Biochemist: This site on sulfite reductase from Desulfovibrionales mixes exposed hydrophobic side chains with charged ones. How can a nanobody cover the first kind without stranding the second away from water?

The target sequence is: MATVEFKGNNFEVDEDGFLQRFEDWNPDWVEFVMESEGIKEMTDEHQKVLDFLQDYYKKNGIAPMVRILSKVTGYKLKHIYELFPSGPGKGACKMAGLPKPTGCV

The starting nanobody is: QVQLVETGGGSVQAGDSLTLSCAASERLYFIKTLGWYRQVPGKEREPVAALRTSDGSTNYADSVEGRFTISRDNAKNTMYLRMSSLKPEDTAVYYCAAEQRSGKPDPYDYWGQGTQVTVSS

Predicted structure:
């Protein structure tokens, strides 16, 4: 367990850099992950993916499968990788403050 | 530090119109809801209007529906409340608010300082 200090926040992360508690998530977490992912700009498409992931997680208690994410957003997996270079799990789910995905693709 | 600032308040006559503006000091990301509230001294702050950013849908208090319109201009980072057919009972301090997404369920994270609207009969 480690702590990341960023903009006055102390984020607890696991060994893979995922946020330990969703309740600690705020937009500063997104900015922190953007730096490590090399994402220069938060676009409407980025926000659509992250908003869906959080809404799904709040409702269901787990992250959606990639197939569900793709279907609801209308974005193919290739486009999700264009938005989030580390992909839907290590990129998008991590940035959304969701736990490390353990489900099938 | 992000601040919301209301402008456009003042004293008017019943039947007049006013437009309130609410500007953020810098662009806000992950905003779920924008809203206007009002407060009469000695009473609790009450909701007036809300705008959901995901689909642009709006909601109004019954007392203002049909008379007030909430809107926004993302390029100017500003939200508005157009108030028409004003009544003396609309006299209040008007606050703008923004709900930013967070892991905690606190629906409004940013509040303005308020602007006075006074409607004389």
């Amino acid at each position: 367990m480690a702590t990341v200090e960023f903009k006055g926040n102390n984020f607890e992360v696991d060994e893979d850099g995922f946020l330990q508690r969703f309740e600690d998530w705020n937009p500063d977490w997104v900015e922190f992950v953007m730096e490590s992912e090399g994402i220069k700009e938060m676009t409407d498409e980025h926000q659509k993916v992250l908003d869906f992931l959080q809404d799904y997680y709040k409702k269901n208690g787990i992250a959606p499968m990639v197939r569900i994410l793709s279907k609801v957003t209308g974005y193919k997996l290739k486009h999700i990788y264009e938005l989030f270079p580390s992909g839907p799990g290590k990129g998008a789910c991590k940035m959304a403050g969701l736990p490390k995905p353990t489900g099938c693709v | 530090q992000v601040q919301l600032v209301e402008t456009g308040g003042g004293s008017v006559q019943a039947g007049d119109s006013l437009t309130l503006s609410c500007a953020a000091s810098e662009r806000l990301y992950f905003i779920k809801t924008l809203g206007w509230y009002r407060q009469v001294p000695g009473k609790e702050r009450e909701p007036v209007a809300a705008l959901r950013t995901s689909d642009g849908s709006t909601n109004y208090a019954d007392s203002v529906e049909g008379r007030f319109t909430i809107s926004r201009d993302n390029a100017k980072n500003t939200m508005y409340l157009r108030m028409s057919s004003l009544k003396p009972e609309d006299t209040a301090v008007y606050y703008c608010a923004a709900e930013q997404r967070s892991g905690k369920p606190d629906p409004y994270d940013y509040w303005g300082q308020g602007t006075q609207v006074t409607v004389s009969s």

Structural biologist: Every structure and binding outcome here comes from computation, with nothing measured. Numbering runs sequentially along each chain, rather than by an antibody scheme. Each design modifies the template, the best binder so far.

Biochemist: Binder Tyr29, in CDR1, grazes target Met42 and Gln47. What does Y29W do?

Structural biologist: It is predicted to bind better and becomes the template. Trp29 rests against target Met42, Thr43 and Gln47, probably because the larger ring reaches further.

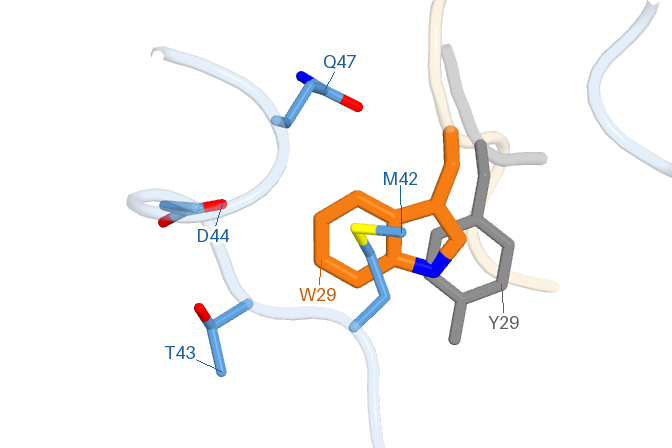
Y29W beside target Met42, Thr43 and Gln47, with the old side chain gray, the new one orange and target residues blue. In every panel, a dashed line is a polar contact in that particular model; only those that persist from model to model count as bonds in the text.

Biochemist: And F30L+S102P+G103N? Phe30 lies against target Trp25, Pro27, Val30, Met42, Gln47 and Leu50. In CDR3, Ser102 brushes target Trp25 and Lys58, while Gly103 hydrogen-bonds to Trp25, backbone to backbone.

Structural biologist: It ranks far worse, with no reliable placement. A smaller hydrophobic anchor or a stiffer loop could be responsible, but the mutations cannot be separated.

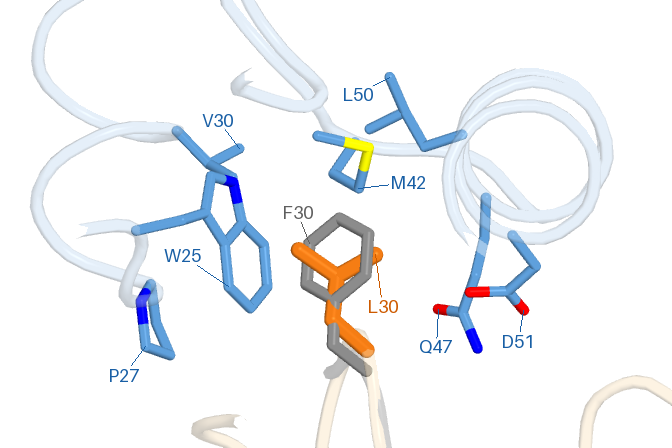
F30L among target Trp25, Pro27, Val30, Met42 and Leu50.

Biochemist: What about F30K+Q100R+K104R? Phe30 occupies that hydrophobic patch, Gln100 contacts target Pro27, and Lys104 skims target Glu23.

Structural biologist: Predicted affinity rises, and all three carry forward. The binder shifts: Lys30 forms salt bridges with target Asp28 and Glu31, despite nearby Lys7, and Arg100 also pairs with Asp28. Binder Trp29 trades target Thr43 and Gln47 for Pro27, Val30 and Glu31, while binder Arg27 loses its bridge to target Asp44. The new charge pairs plausibly outweigh the losses.

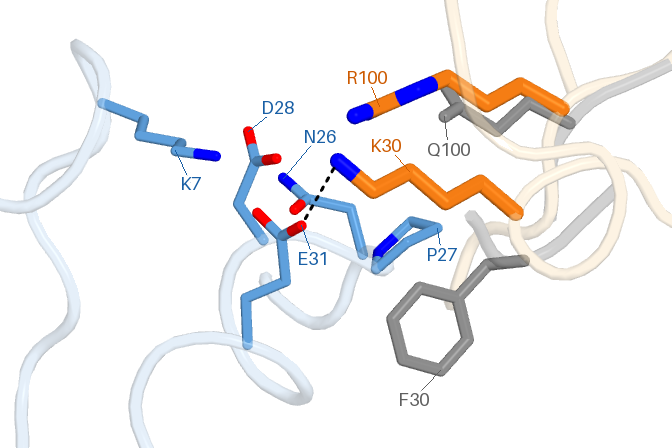
F30K+Q100R near target Pro27, Asp28 and Glu31, with the old binder overlaid on the new pose.

Biochemist: With Lys30 bridging those two acids, how does K30Y fare?

Structural biologist: It ranks about the same, so lysine stays. Tyr30 hydrogen-bonds to target Glu31, and the pose moves, taking Trp29 off target Pro27, Val30 and Glu31 and onto Gln47. The two arrangements seem comparable.

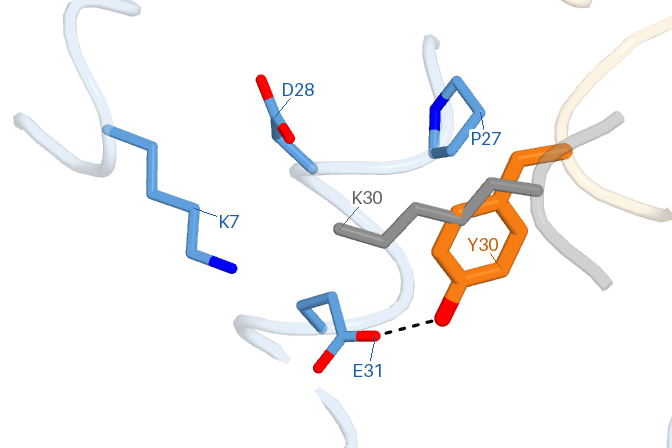
K30Y near target Lys7, Pro27, Asp28 and Glu31.

Biochemist: Consider S54Q+D109V. Ser54, in CDR2, just reaches target Asp51, and Asp109 has no consistent partner on the target.

Structural biologist: This design scores above the template and replaces it. Binder Gln54 sits against Asp51, so its extra length may help. Val109 makes no lasting contact, though an indirect contribution remains possible.

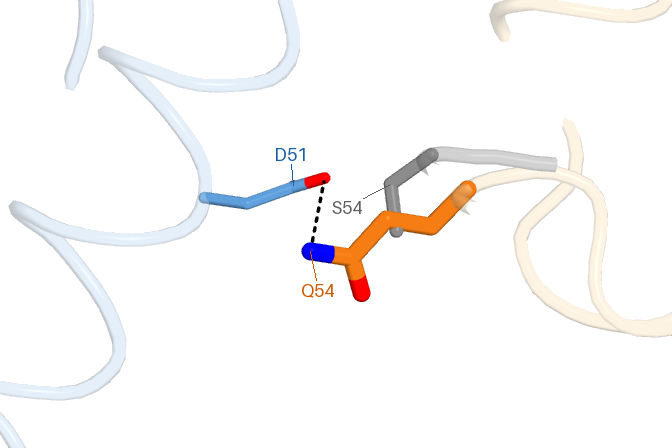
S54Q beside target Asp51.

Biochemist: Then R101K+S102G? Arg101 contacts target Trp25, Pro27 and Gln47 and forms a salt bridge with Asp51. Ser102 still brushes target Trp25 and Lys58.

Structural biologist: Predicted affinity falls. Lys101 keeps Trp25 and Pro27 but loses Gln47 and the bridge, while Gly102 grazes target Trp25 and Asn26. Either mutation could be responsible.

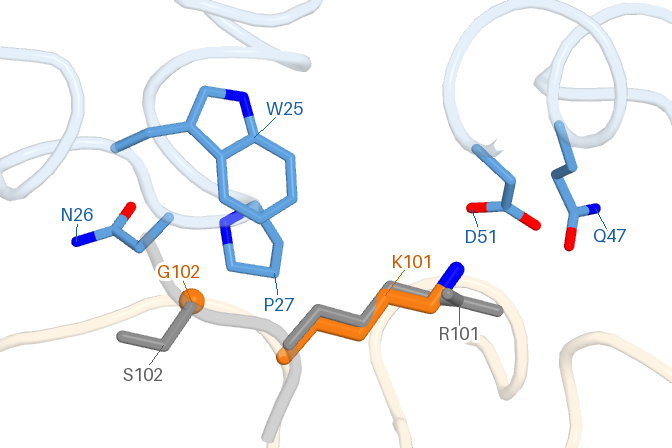
R101K+S102G near target Trp25, Pro27, Gln47 and Asp51.

Biochemist: What does S102G do alone, given the serine's light contacts?

Structural biologist: It also ranks worse than the template. Gly102 again skims target Trp25 and Asn26, which explains little. Glycine may loosen the loop, making it costlier to order on binding.

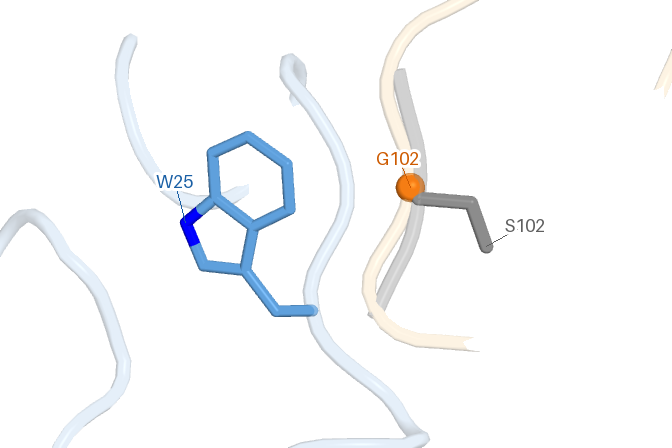
S102G beside target Trp25.

Biochemist: How about W29Y+G103P? Trp29 covers target Pro27, Val30, Glu31 and Met42, and Gly103 has its backbone bond to target Trp25.

Structural biologist: That is predicted to bind worse. Tyr29 meets target Val30, Met34 and Met42. Pro103 touches target Phe22, Glu23 and Trp25, but the backbone bond disappears, perhaps because proline has no amide hydrogen to donate.

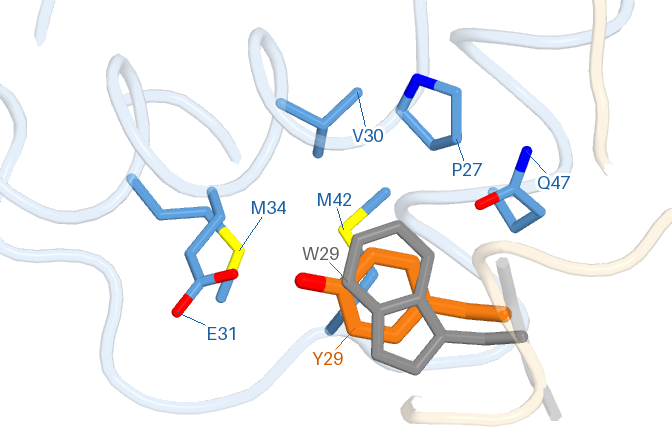
W29Y among target Pro27, Val30, Glu31, Met34 and Met42.

Biochemist: And W29F alone, on the same patch?

Structural biologist: It scores below the template. Phe29 retains only target Met42, suggesting that a single ring cannot span what the indole covers.

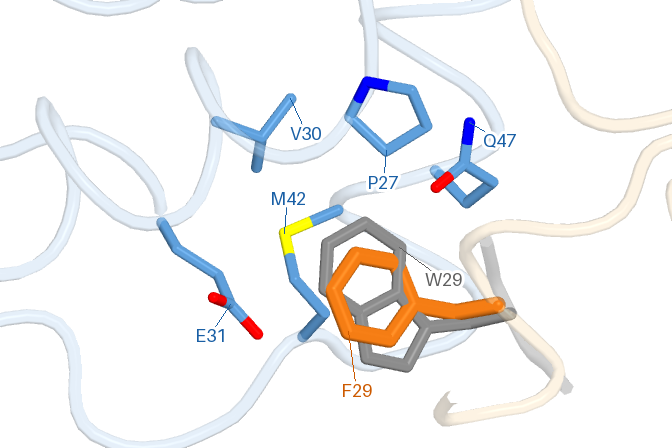
W29F near target Pro27, Val30, Glu31 and Met42.

Biochemist: Take R100L+G103L. Arg100 lies on target Pro27 and pairs with Asp28, while Gly103 bonds to target Trp25.

Structural biologist: Predicted affinity falls sharply. Leu100 has no stable contact, and Leu103 meets target Phe22, Glu23 and Trp25 without the backbone bond. Added packing apparently cannot repay the lost polar interactions.

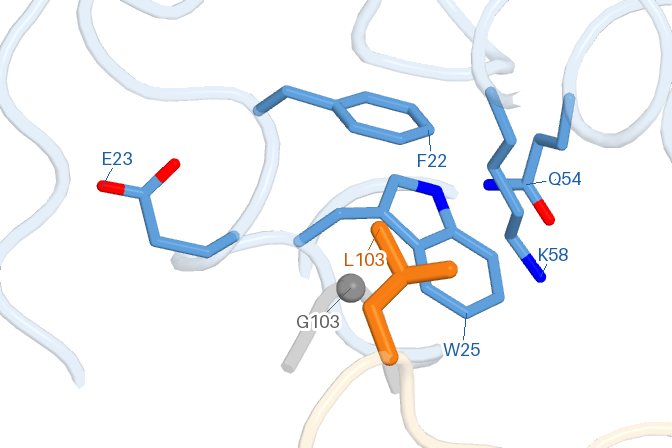
G103L near target Phe22, Glu23 and Trp25.

Biochemist: What happens with R100V+R101G+G103A? The arginines pair with target Asp28 and Asp51, and the glycine with the backbone of target Trp25.

Structural biologist: It scores far below the template, and no trustworthy pose emerges. Removing both positive charges facing this acidic surface is a likely cause, though alanine may contribute.

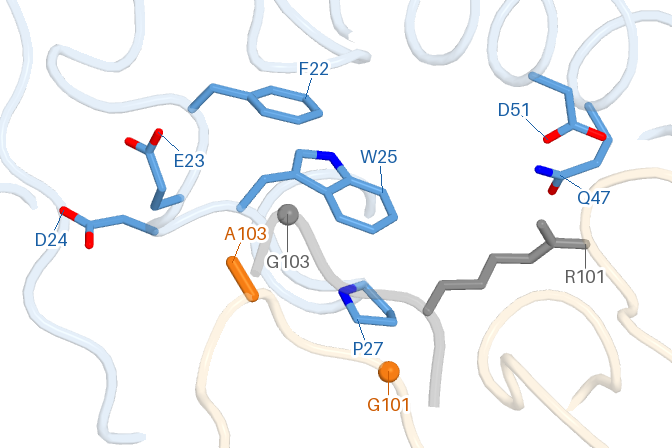
R101G+G103A near target Trp25, Pro27, Gln47 and Asp51.

Biochemist: And L28F+R101K+Y108E? Binder Leu28 and Tyr108 lack persistent target contacts, whereas Arg101 engages target Trp25, Pro27, Gln47 and Asp51.

Structural biologist: It ranks better and becomes the template. Lys101 gives up Gln47 but here keeps the Asp51 bridge. Trp29 gains target Gln47, Arg104 settles against target Glu23, and Lys30 loses its bridge to target Asp28. Binder Phe28 and Glu108 make no regular contact, so any effect of theirs is probably indirect. No single mutation can take the credit.

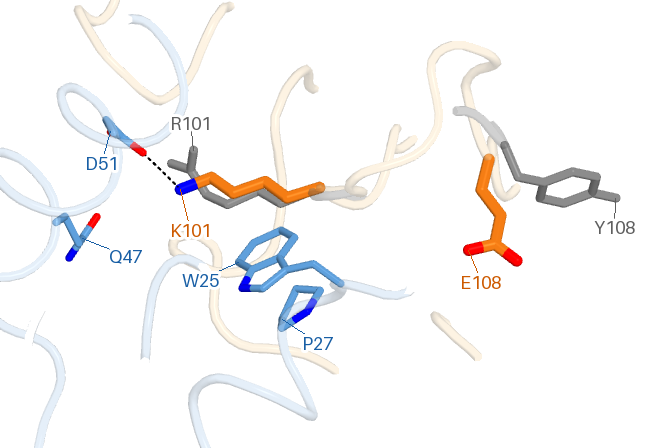
R101K+Y108E, with target Trp25, Pro27, Gln47 and Asp51.

Biochemist: Binder Glu26 sits near the like charge of target Asp28, and Arg104 leans on target Glu23. How does E26R+R104H do?

Structural biologist: It is predicted to bind far worse, with no dependable pose to explain why. Histidine is mostly neutral and may suit Glu23 less well, or Arg26 may disturb CDR1.

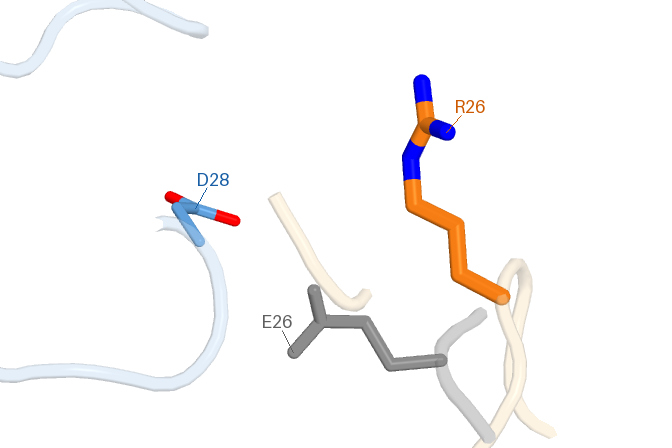
E26R near target Asp28, with the variant overlaid on the template's pose.

Biochemist: What of E26Q+K30N+R100K? Glu26 is near target Asp28, while Lys30 and Arg100 pair with target Glu31 and Asp28, respectively.

Structural biologist: It ranks far worse. The pose shifts and Gln26 has no steady partner. Asn30 and Lys100 touch target Pro27 but form neither salt bridge, which probably costs more than relieving the repulsion saves.

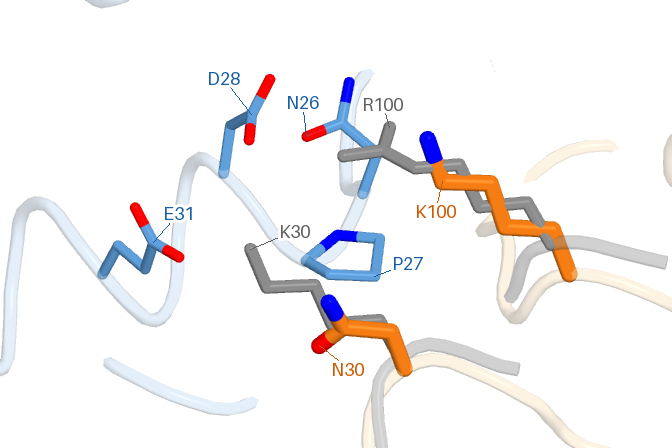
K30N+R100K near target Pro27, Asp28 and Glu31.

Biochemist: Binder Ser57, in CDR2, makes no sustained contact. What does S57R do?

Structural biologist: Predicted affinity is about unchanged, and the template stays. Arg57 finds no partner either, so extra positive charge seems of little use without an acid in reach.

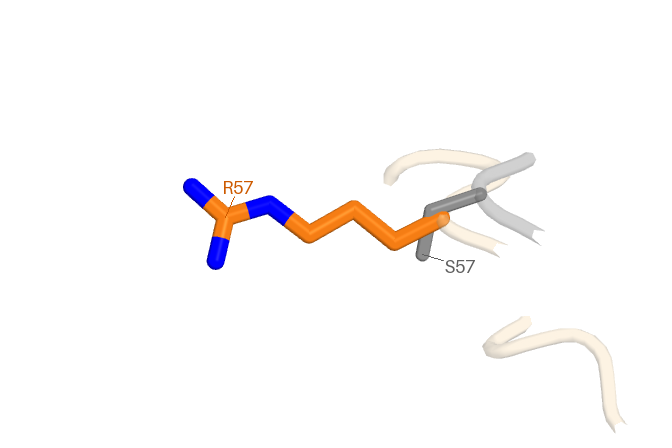
S57R, with no target residue close enough to draw.

Biochemist: Trp29 now spans target Pro27, Val30, Glu31, Met42 and Gln47. How does W29P compare?

Structural biologist: It scores far below the template and cannot be placed with confidence. Proline removes the broad ring and restricts the backbone, and both probably hurt.

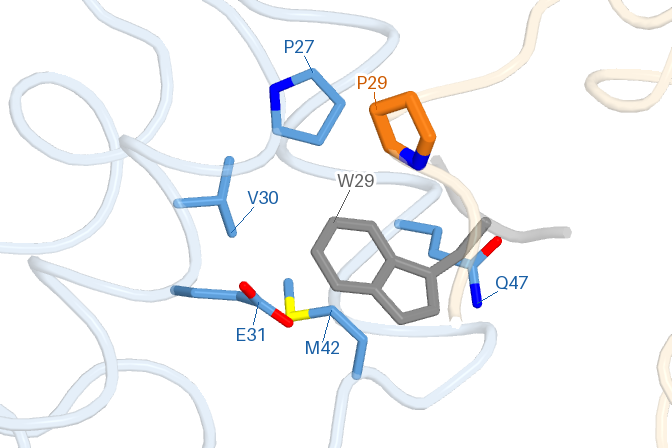
W29P overlaid on the template's pose, near target Pro27, Val30, Glu31, Met42 and Gln47.

Biochemist: And W29I+K101R? Trp29 has those same contacts, and Lys101 engages target Trp25, Pro27 and Asp51.

Structural biologist: Predicted affinity falls steeply. Ile29 touches target Met42, Thr43 and Gln47 but leaves Pro27, Val30 and Glu31. Arg101 keeps the lysine's contacts and adds Gln47, so losing tryptophan is the likelier cause.

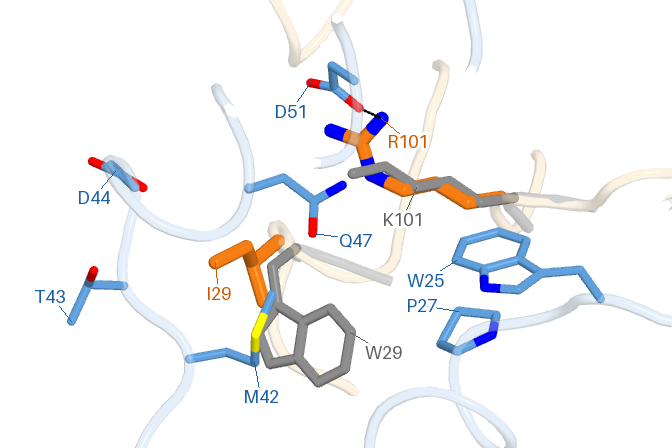
W29I+K101R near target Trp25, Pro27, Met42, Gln47 and Asp51.

Biochemist: Which design is best overall?

Structural biologist: The one carrying L28F+Y29W+F30K+S54Q+Q100R+R101K+K104R+Y108E+D109V. It is predicted to bind far better than the start, with a confidently modelled interface.

Its sequence is: QVQLVETGGGSVQAGDSLTLSCAASERFWKIKTLGWYRQVPGKEREPVAALRTQDGSTNYADSVEGRFTISRDNAKNTMYLRMSSLKPEDTAVYYCAAERKSGRPDPEVYWGQGTQVTVSS

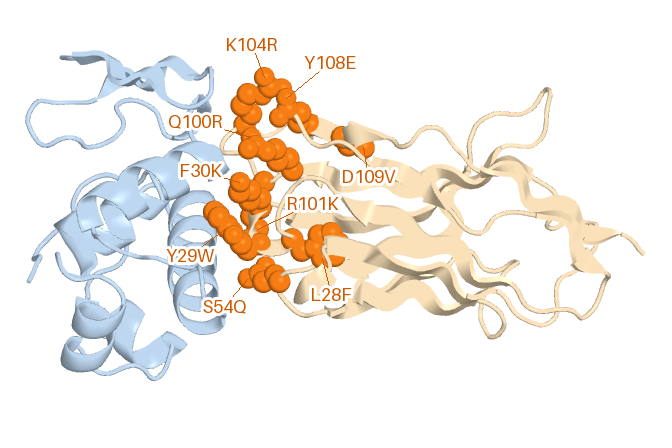
The final complex, with the target pale blue, the binder pale orange and mutated side chains as orange spheres.

Biochemist: So what does this target want from a binder?

Structural biologist: The predictions favor a broad aromatic anchor alongside positive charges that reach specific acids. Binder position 29 prefers tryptophan, covering the target patch around Pro27, Val30 and Met42. Binder Arg100 pairs with target Asp28, lysine or arginine at 101 with target Asp51, and Lys30 with target Glu31, although tyrosine does about as well at 30. Gly103 allows the backbone bond to target Trp25. In support, binder Gln54 contacts target Asp51 and hydrogen-bonds to Asp55, while Arg104 rests on target Glu23.

The predictions argue against smaller residues at 29 and glycine at 102. They also disfavor designs that strip the charge from 100 and 101 or replace Gly103, though that evidence comes only from combined mutations.